# Editing a minibinder against pyroglutamyl-peptidase

The target is pyroglutamyl-peptidase from Cyanophyceae.

Target sequence: MSLLLSSFDIWKPHHRSNSSDDLLAQLQHQGGLPEASLLLRQLPVNTQQASDLLLDTIRQVQPRWVVLAGMAEGRSRLTVERRAVQGLRSYCTPIDVWDLVAGLPHTDVSYHAGRFVCNATYYRVLSAIAAANLPTQAVFLHVPTSEEPAWPAIVEEAQQVLQRLVSWTPTVYPLASERFNDFAVASG

Starting binder sequence: SRQRRALTELMDGVEGGLAPVEKVAKKFMKTATPEEKKAIKKMLEVVKEELKDGDVEKVDENKLAEKLKKIVEEYEKEQKKKKKQ

Structure prediction before any mutation:
Amino acid sequence: MSLLLSSFDIWKPHHRSNSSDDLLAQLQHQGGLPEASLLLRQLPVNTQQASDLLLDTIRQVQPRWVVLAGMAEGRSRLTVERRAVQGLRSYCTPIDVWDLVAGLPHTDVSYHAGRFVCNATYYRVLSAIAAANLPTQAVFLHVPTSEEPAWPAIVEEAQQVLQRLVSWTPTVYPLASERFNDFAVASG
Amino acid sequence: SRQRRALTELMDGVEGGLAPVEKVAKKFMKTATPEEKKAIKKMLEVVKEELKDGDVEKVDENKLAEKLKKIVEEYEKEQKKKKKQ
């Protein structure tokens, strides 16, 4: 099994780093990344360039899992994004996001990935995976700034989320599988 | 877990209004234990209250999801206590 992790480059001219990249660097330094993790760090803050790099890498590597990390300046918790939205259309990750965050007091699920590069990149990756039937499952992780008081707990919980993800064995979901034509029902 | 999947599908159905939400609840209740039925009913009632005005666009999904999360967490704590007894 393999995991591809990505982070974004500096978001604003006055910042010294992006917290999504600070997270990946810290996990790598402390040995907290799942075994055989691949890093695609400091993606350009540009939807097309970032999504093109991600999708080229996904097609070449064929990872089981992709976690896109981006900075969320206005959030105090690590948030796993349920979906990405473009206009009236949305794409939901097939990952069980509520199971992924269970029991983590500094981690939550979000239904709004924002309106900018993070959301747009997430949308393009999810839609391209679905359109090409790629065997990769992607999810977006919004990371508070590294100045958050709970930053050490956020890093620890991100490590747990990643470990849960790569240890996850798909199970048969008899009732949930009936939602194949319910995209209009599930989408915002 | 089944309750977290129920949470997910209830939330996914919100934009379609009450009918898809009730369909999800009915589906999960078919094979639910009595304690699971109780949790699903609580979640359904919270969603129904949020949707009672019919204006799906005014629903704060993150706030609603937080309410459903608390119901699921209460259920999970009760199940852990039963296993320890």
């Amino acid at each position: 099994m393999s995991l591809l992790l990505s982070s974004f480059d500096i978001w604003k001219p006055h910042h010294r780093s992006n917290s999504s990249d600070d997270l990946l660097a810290q996990l790598q330094h402390q040995g907290g990344l799942p075994e055989a993790s691949l890093l695609l760090r400091q993606l350009p803050v540009n939807t097309q360039q970032a999504s093109d790099l991600l999708l080229d890498t996904i097609r070449q590597v064929q990872p089981r899992w992709v976690v896109l990390a981006g900075m969320a300046e206005g959030r105090s918790r690590l948030t796993v994004e349920r979906r990405a939205v473009q206009g009236l259309r949305s794409y939901c990750t097939p990952i069980d996001v509520w199971d992924l965050v269970a029991g983590l007091p500094h981690t939550d699920v979000s239904y709004h990935a924002g309106r900018f590069v993070c959301n747009a990149t997430y949308y393009r990756v999810l839609s391209a995976i679905a359109a090409a039937n790629l065997p990769t499952q992607a999810v977006f992780l919004h990371v508070p700034t590294s100045e958050e008081p709970a930053w050490p707990a956020i890093v620890e919980e991100a490590q747990q989320v990643l470990q849960r993800l790569v240890s996850w064995t798909p199970t048969v979901y008899p009732l949930a599988s009936e939602r194949f034509n319910d995209f209009a029902v599930a989408s915002g | 877990s089944r309750q977290r999947r129920a949470l997910t599908e209830l939330m996914d159905g919100v934009e379609g209004g009450l009918a898809p939400v009730e369909k999800v609840a009915k589906k999960f209740m078919k094979t639910a234990t009595p304690e699971e039925k109780k949790a699903i009913k609580k979640m359904l009632e919270v969603v129904k209250e949020e949707l009672k005005d019919g204006d799906v666009e005014k629903v704060d999904e993150n706030k609603l999801a937080e309410k459903l999360k608390k119901i699921v967490e209460e259920y999970e704590k009760e199940q852990k206590k039963k296993k320890k007894q």

Every structure and binding outcome described here comes from prediction, and none has been measured.

## 1. K41E

The binder edit K41E increases predicted affinity over the starting design. Position 41 lies in helix 3, and neither lysine nor glutamate holds a lasting contact with the target there. The charge reversal may act on the binder's own fold or overall charge, but the contacts do not explain the gain. This variant becomes the running best.

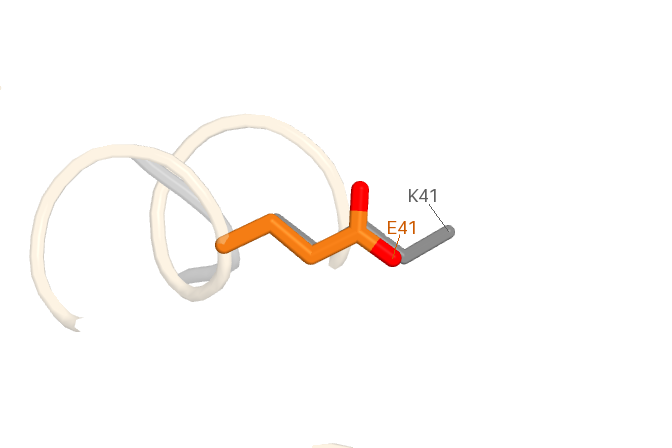
The K41E site, with no target residue near enough to draw; close-ups show the old side chain in gray, the new one in orange and any target residues in blue. The close-ups each come from a single predicted structure, whose polar contacts are dashed; the text goes by what most predictions agree on, which may be fewer bonds.

## 2. R4M and N62E

With R4M and N62E together, the variant is predicted to bind far worse. In the running best, R4 in helix 1 hydrogen-bonds to the backbone of target W98 and lies against target W98, D99 and A102. Binder N62, in helix 4, hydrogen-bonds to the backbone of target Y111.

Methionine lacks arginine's hydrogen-bond donors, and glutamate replaces a neutral amide with a charged acceptor, so either edit could break a link to the target backbone. The variant cannot be placed reliably on the target, and the two effects cannot be separated. Both edits are dropped.

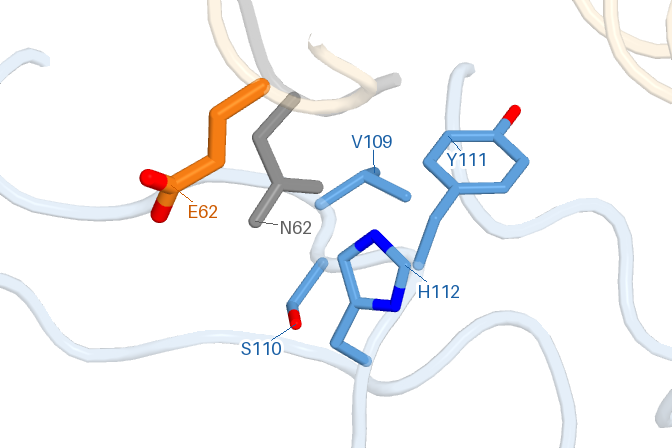
N62E beside target V109, S110, Y111 and H112, with the variant laid onto the earlier design's pose.

## 3. A65R and K69L

Pairing A65R with K69L in helix 4 sharply decreases predicted affinity. Before the edits, binder A65 nestles against target W98 and Y111. Binder K69 also rests on W98 and forms a salt bridge with target D108, although it sits near the like charge of target R77.

No dependable binding arrangement emerges for the variant. Arginine may be too large for the space by the aromatic rings, while leucine gives up the salt bridge along with any repulsion. Either could account for the loss, and neither is kept.

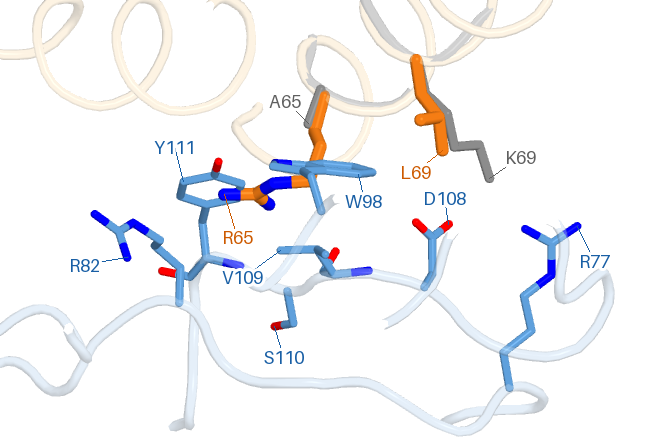
A65R and K69L laid onto the earlier design's pose, among target residues including R77, W98, D108 and Y111.

## 4. E9Y

The E9Y variant underperforms in silico by a wide margin. Binder E9, in helix 1, has no persistent partner on the target, yet with tyrosine in its place the prediction fails to settle on a binding mode. No lost contact of the glutamate explains this result. The running best still carries only K41E.

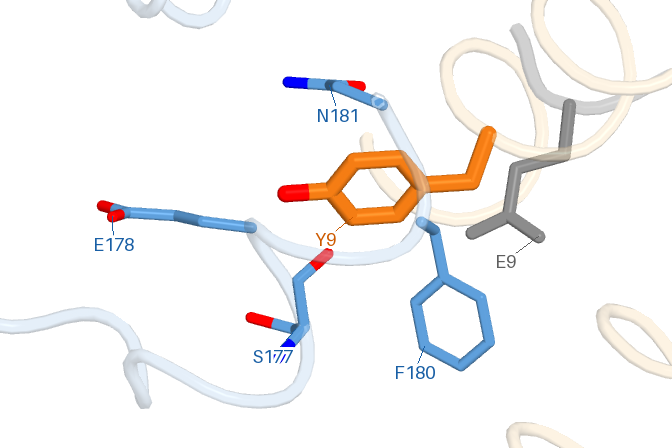
E9Y with target S177, E178, F180 and N181.

## 5. E66Q and K77A

A variant with E66Q and K77A, both in helix 4, outperforms the running best in silico. Binder E66 places a negative charge close to target D108, whereas Q66 hydrogen-bonds to that aspartate. Glutamine has about the same reach as glutamate, but its neutral amide can donate a hydrogen bond to a carboxylate.

Binder position 77 has no regular contact with the target as lysine or alanine. Turning a repulsion into a hydrogen bond is therefore the likelier source of the gain, though neither edit is tested alone. Both are carried forward.

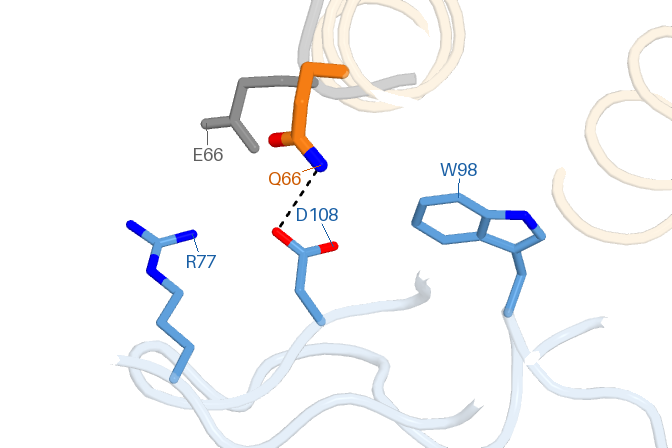
E66Q with target R77, W98 and D108.

## 6. A19P and Q66D

Predicted affinity decreases steeply when A19P is combined with Q66D. Aspartate at binder position 66 loses the hydrogen bond to target D108 and puts a negative charge beside it again, which fits the idea that an acid is unwelcome here.

Binder position 19 does not engage the target before or after, but it lies in helix 2, where proline could disturb the backbone. Both edits may contribute, and the running best retains A19 and Q66.

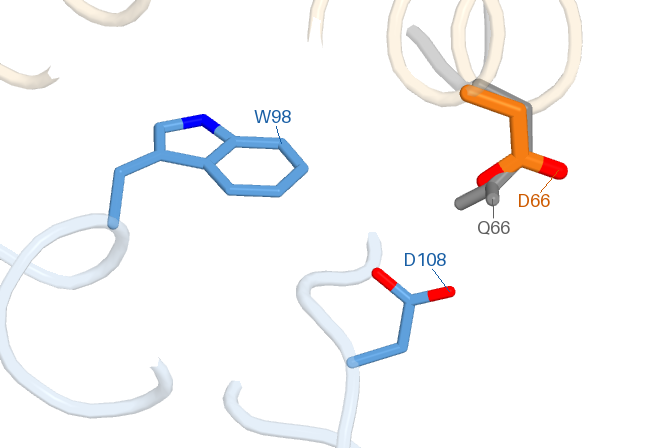
Q66D with target W98 and D108.

## 7. R4Y and L7I

The helix 1 edits R4Y and L7I give a variant that is predicted to bind worse. Binder Y4 still lies against target W98 and A102, but it loses target D99, and its backbone hydrogen bond goes to target G103 instead of W98. Binder I7 touches W98, as the leucine does.

The binder also shifts on the target. Its N62 gains a hydrogen bond and packing with target S110, its K69 bonds to the backbone of target L104, and its Q66 loses the bond to target D108. The new contacts apparently fail to make up for those given up, and neither edit is kept.

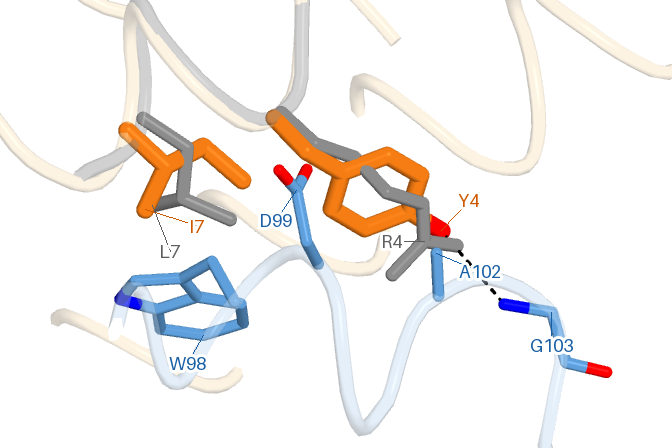
R4Y and L7I near target W98, D99, A102 and G103, with the old binder laid onto the new pose.

## 8. A65V

On its own, A65V greatly decreases predicted affinity. The methyl group of binder A65 fits against target W98 and Y111, and with valine there the placement of the binder becomes uncertain. Valine is bulkier, branches next to the backbone and is less suited to a helix. Together with the variant containing A65R, this suggests a snug site with little room even for extra hydrophobic bulk. Alanine stays.

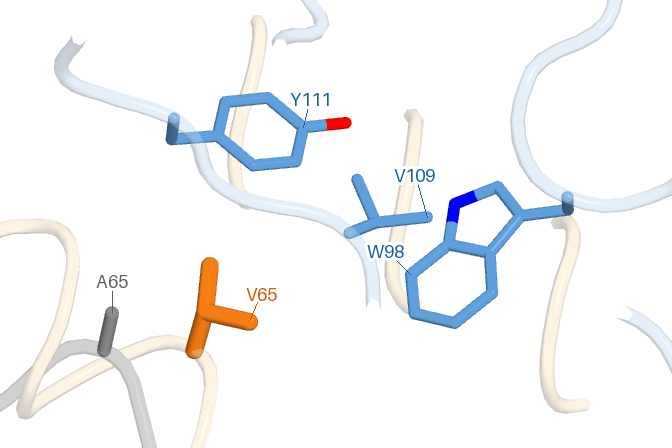
A65V with target W98, V109 and Y111.

## 9. K80A

K80A leaves predicted affinity about the same. This position, toward the end of binder helix 4, forms no stable contact with the target as either residue. The lysine appears dispensable, but removing it offers no clear benefit, so the running best is unchanged.

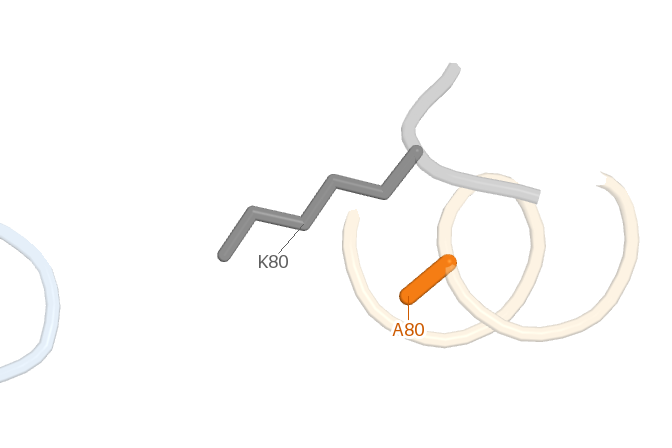
The K80A site, with no target residue close enough to be drawn.

## 10. D12L

The D12L variant is predicted to bind much worse. Binder D12, in helix 1, forms a salt bridge with target R82. Leucine has a similar branched outline but no charge with which to pair with arginine, and the variant yields no trustworthy model of the complex. Loss of the ion pair is a plausible cause, and D12 is retained.

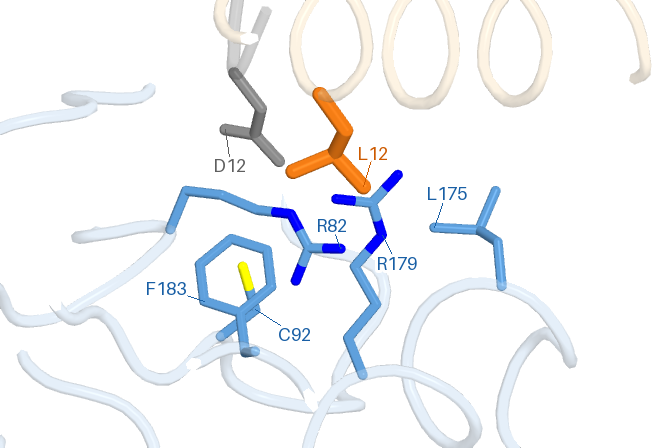
D12L with target R82, C92, L175, R179 and F183.

## 11. E15G

With E15G, predicted affinity increases. In the running best, E15 of helix 1 only grazes target S90, and glycine makes no lasting contact at all, so no new interaction explains the gain. Removing a charge that does little at the interface may help, as may added backbone freedom, but both ideas are conjecture. E15G joins K41E, E66Q and K77A in the running best.

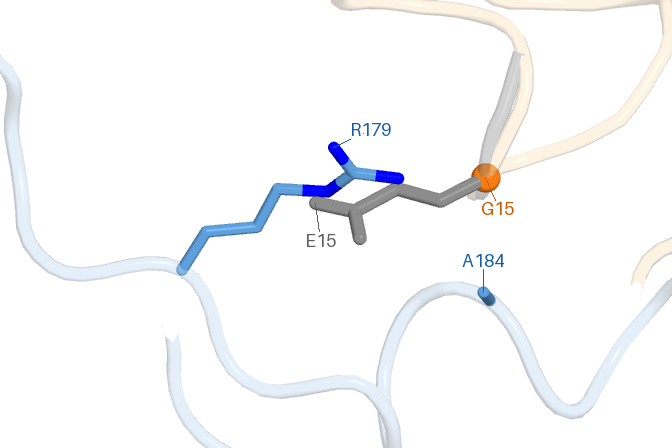
E15G near target R179 and A184, with the old binder laid onto the new pose.

## 12. R4F

The single edit R4F underperforms heavily in silico. Phenylalanine at binder position 4 keeps contact with target W98, but loses arginine's hydrogen bond to that residue's backbone and its contacts with target D99 and A102. The site seems to reward a long side chain with a polar tip, and an aromatic ring against the tryptophan does only part of that job. The edit is discarded.

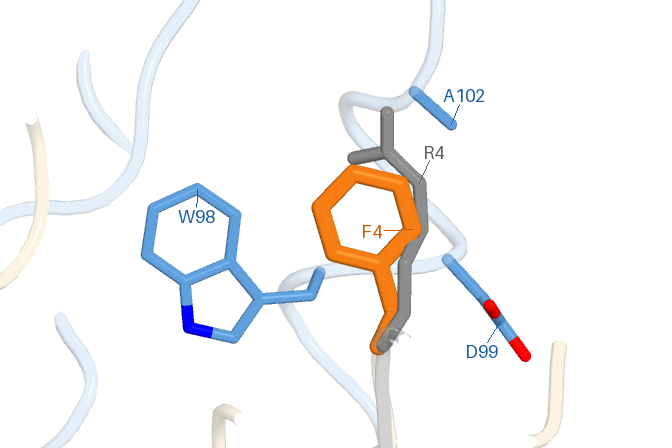
R4F with target W98, D99 and A102.

## 13. G13A

The G13A variant is predicted to bind about as well as the running best. Neither residue at this helix 1 position engages the target consistently. Alanine generally stabilizes a helix relative to glycine, but any such effect brings no evident advantage here, and the edit is not adopted.

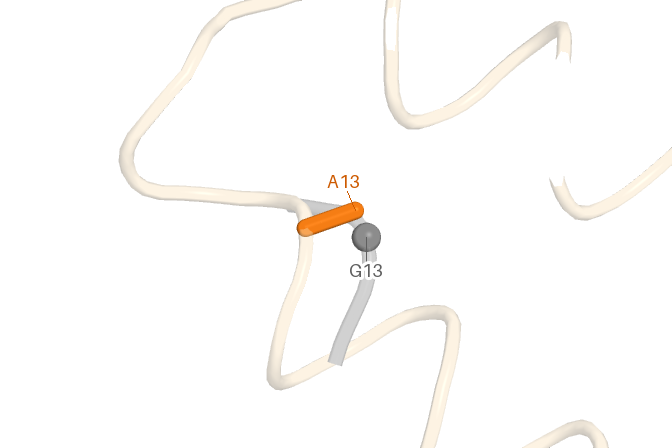
The G13A site, with no target residue within drawing range.

## 14. G54L

A large decrease in predicted affinity follows G54L. Position 54 sits in a binder loop and has no sustained contact with the target in either form, so the contacts leave the loss unexplained. Glycine can adopt backbone angles that are costly for leucine, and the loop may need them to position the neighboring helices. The running best keeps G54.

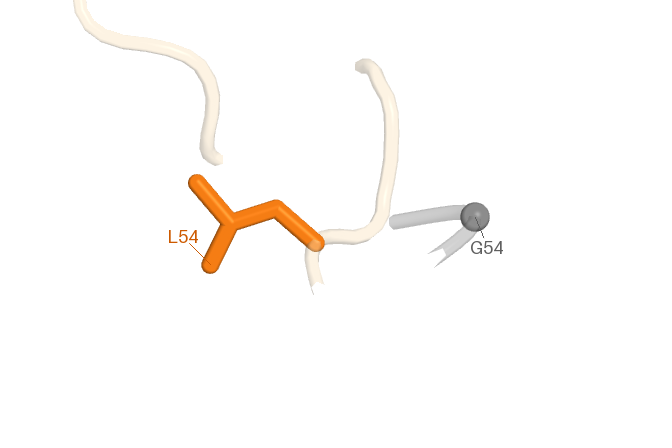
G54L, with the old binder laid onto the new pose and no target residue near enough to show.

## 15. D12T

D12T produces a variant that is predicted to bind far worse. The edit removes the carboxylate that pairs with target R82, and the binder no longer finds a well-defined position on the target. Threonine is small and polar, yet like leucine it is a poor substitute. The two results suggest that binder position 12 needs a negative charge and that polarity alone is insufficient. Aspartate stays.

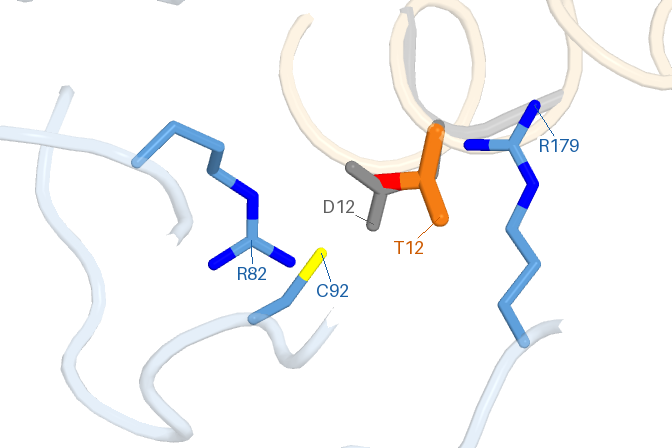
D12T near target R82, C92 and R179, with the variant laid onto the earlier design's pose.

## 16. E9Y and G13A

Together, E9Y and G13A roughly match the running best in silico. Binder Y9 gains a contact with target F180 and the binding position shifts, while binder A13 has no regular target partner. The added aromatic contact brings no net benefit, and neither edit is kept.

The contrast with variant 4, where E9Y is very costly, shows that an edit's effect can depend on the surrounding sequence. This variant also carries E66Q, K77A and E15G, so the tolerance cannot be credited to G13A alone.

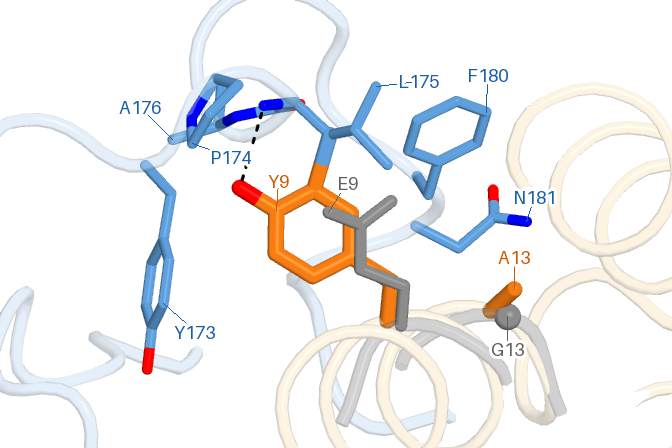
E9Y and G13A with target Y173, P174, L175, A176, F180 and N181.

## 17. G13A and E50D

Predicted affinity holds about level with G13A and E50D. Neither position, in binder helices 1 and 3 respectively, maintains contact with the target before or after. E50D shortens a side chain while preserving its charge, and G13A is already neutral on its own, so the result fits two mild edits outside the interface. Neither is carried forward.

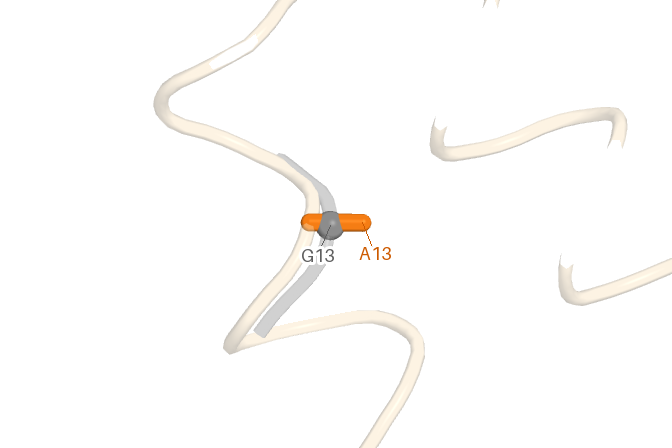
G13A in this variant, with no target residue close enough to appear.

## 18. R4Y

Made alone, R4Y underperforms the running best in silico. Binder Y4 rests against target W98 and A102, but lacks arginine's contact with target D99 and its hydrogen bond to the W98 backbone. Tyrosine is thus unfavorable even without the L7I of variant 7. The loss is smaller than with phenylalanine, perhaps because the longer tyrosine still reaches A102. R4 is retained.

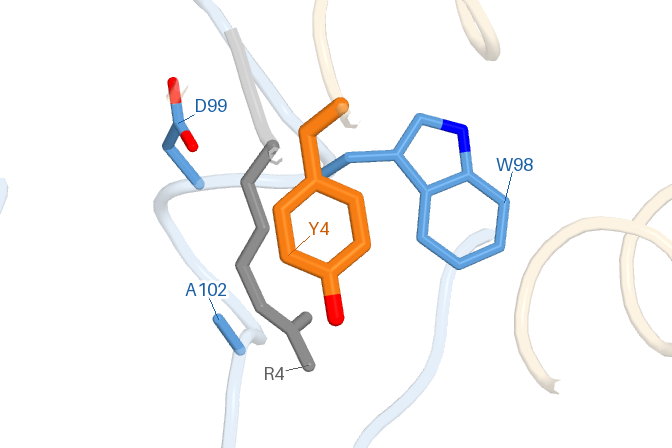
R4Y with target W98, D99 and A102.

## The overall best design

Variant 11 is the overall best. It carries E15G, K41E, E66Q and K77A, has a confidently modelled interface, and is predicted to bind far better than the starting design.

Final binder sequence: SRQRRALTELMDGVGGGLAPVEKVAKKFMKTATPEEKKAIEKMLEVVKEELKDGDVEKVDENKLAQKLKKIVEEYEAEQKKKKKQ

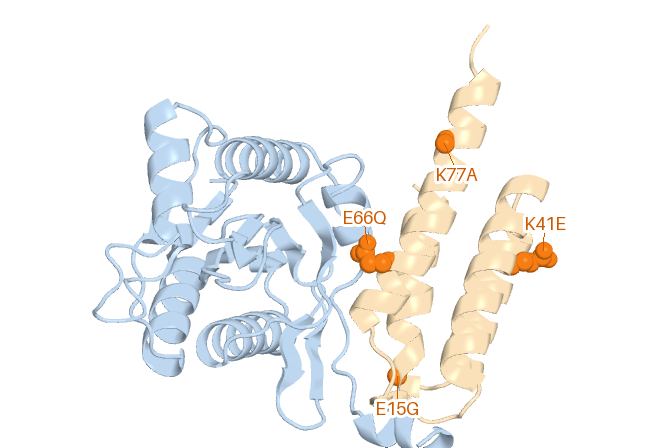
The whole final complex, with the target in pale blue, the binder in pale orange and the side chains that differ from the start as orange spheres.

## What this target wants from a binder

The predictions favor a binder whose helices 1 and 4 cover target W98 and Y111. Binder R4, L7 and K69 lie against the tryptophan, binder M11 and E61 against the tyrosine, and binder A65 touches both. Position 65 appears to need a very small side chain, since even valine is strongly disfavored. At position 4, arginine combines packing with a hydrogen bond to the W98 backbone and is preferred to either aromatic replacement tried.

Around this patch, the predictions favor complementary polar groups. Binder D12 pairs with target R82, and neither uncharged substitute is tolerated. Beside target D108, the variants point to a neutral donor such as glutamine at binder position 66, although that evidence comes from paired edits. The model also retains salt bridges from binder E61 to target R83 and from binder K69 to target D108, plus hydrogen bonds from binder N62 to the target Y111 backbone and from the binder S1 backbone to target D99. None of these is tested in isolation.

The predictions argue against adding bulk at binder position 65, placing an acid at 66, or removing the charges at 4 and 12. Outside the interface they favor glutamate over lysine at 41 and glycine at both 15 and 54, so a position without target contacts should not be assumed free to change.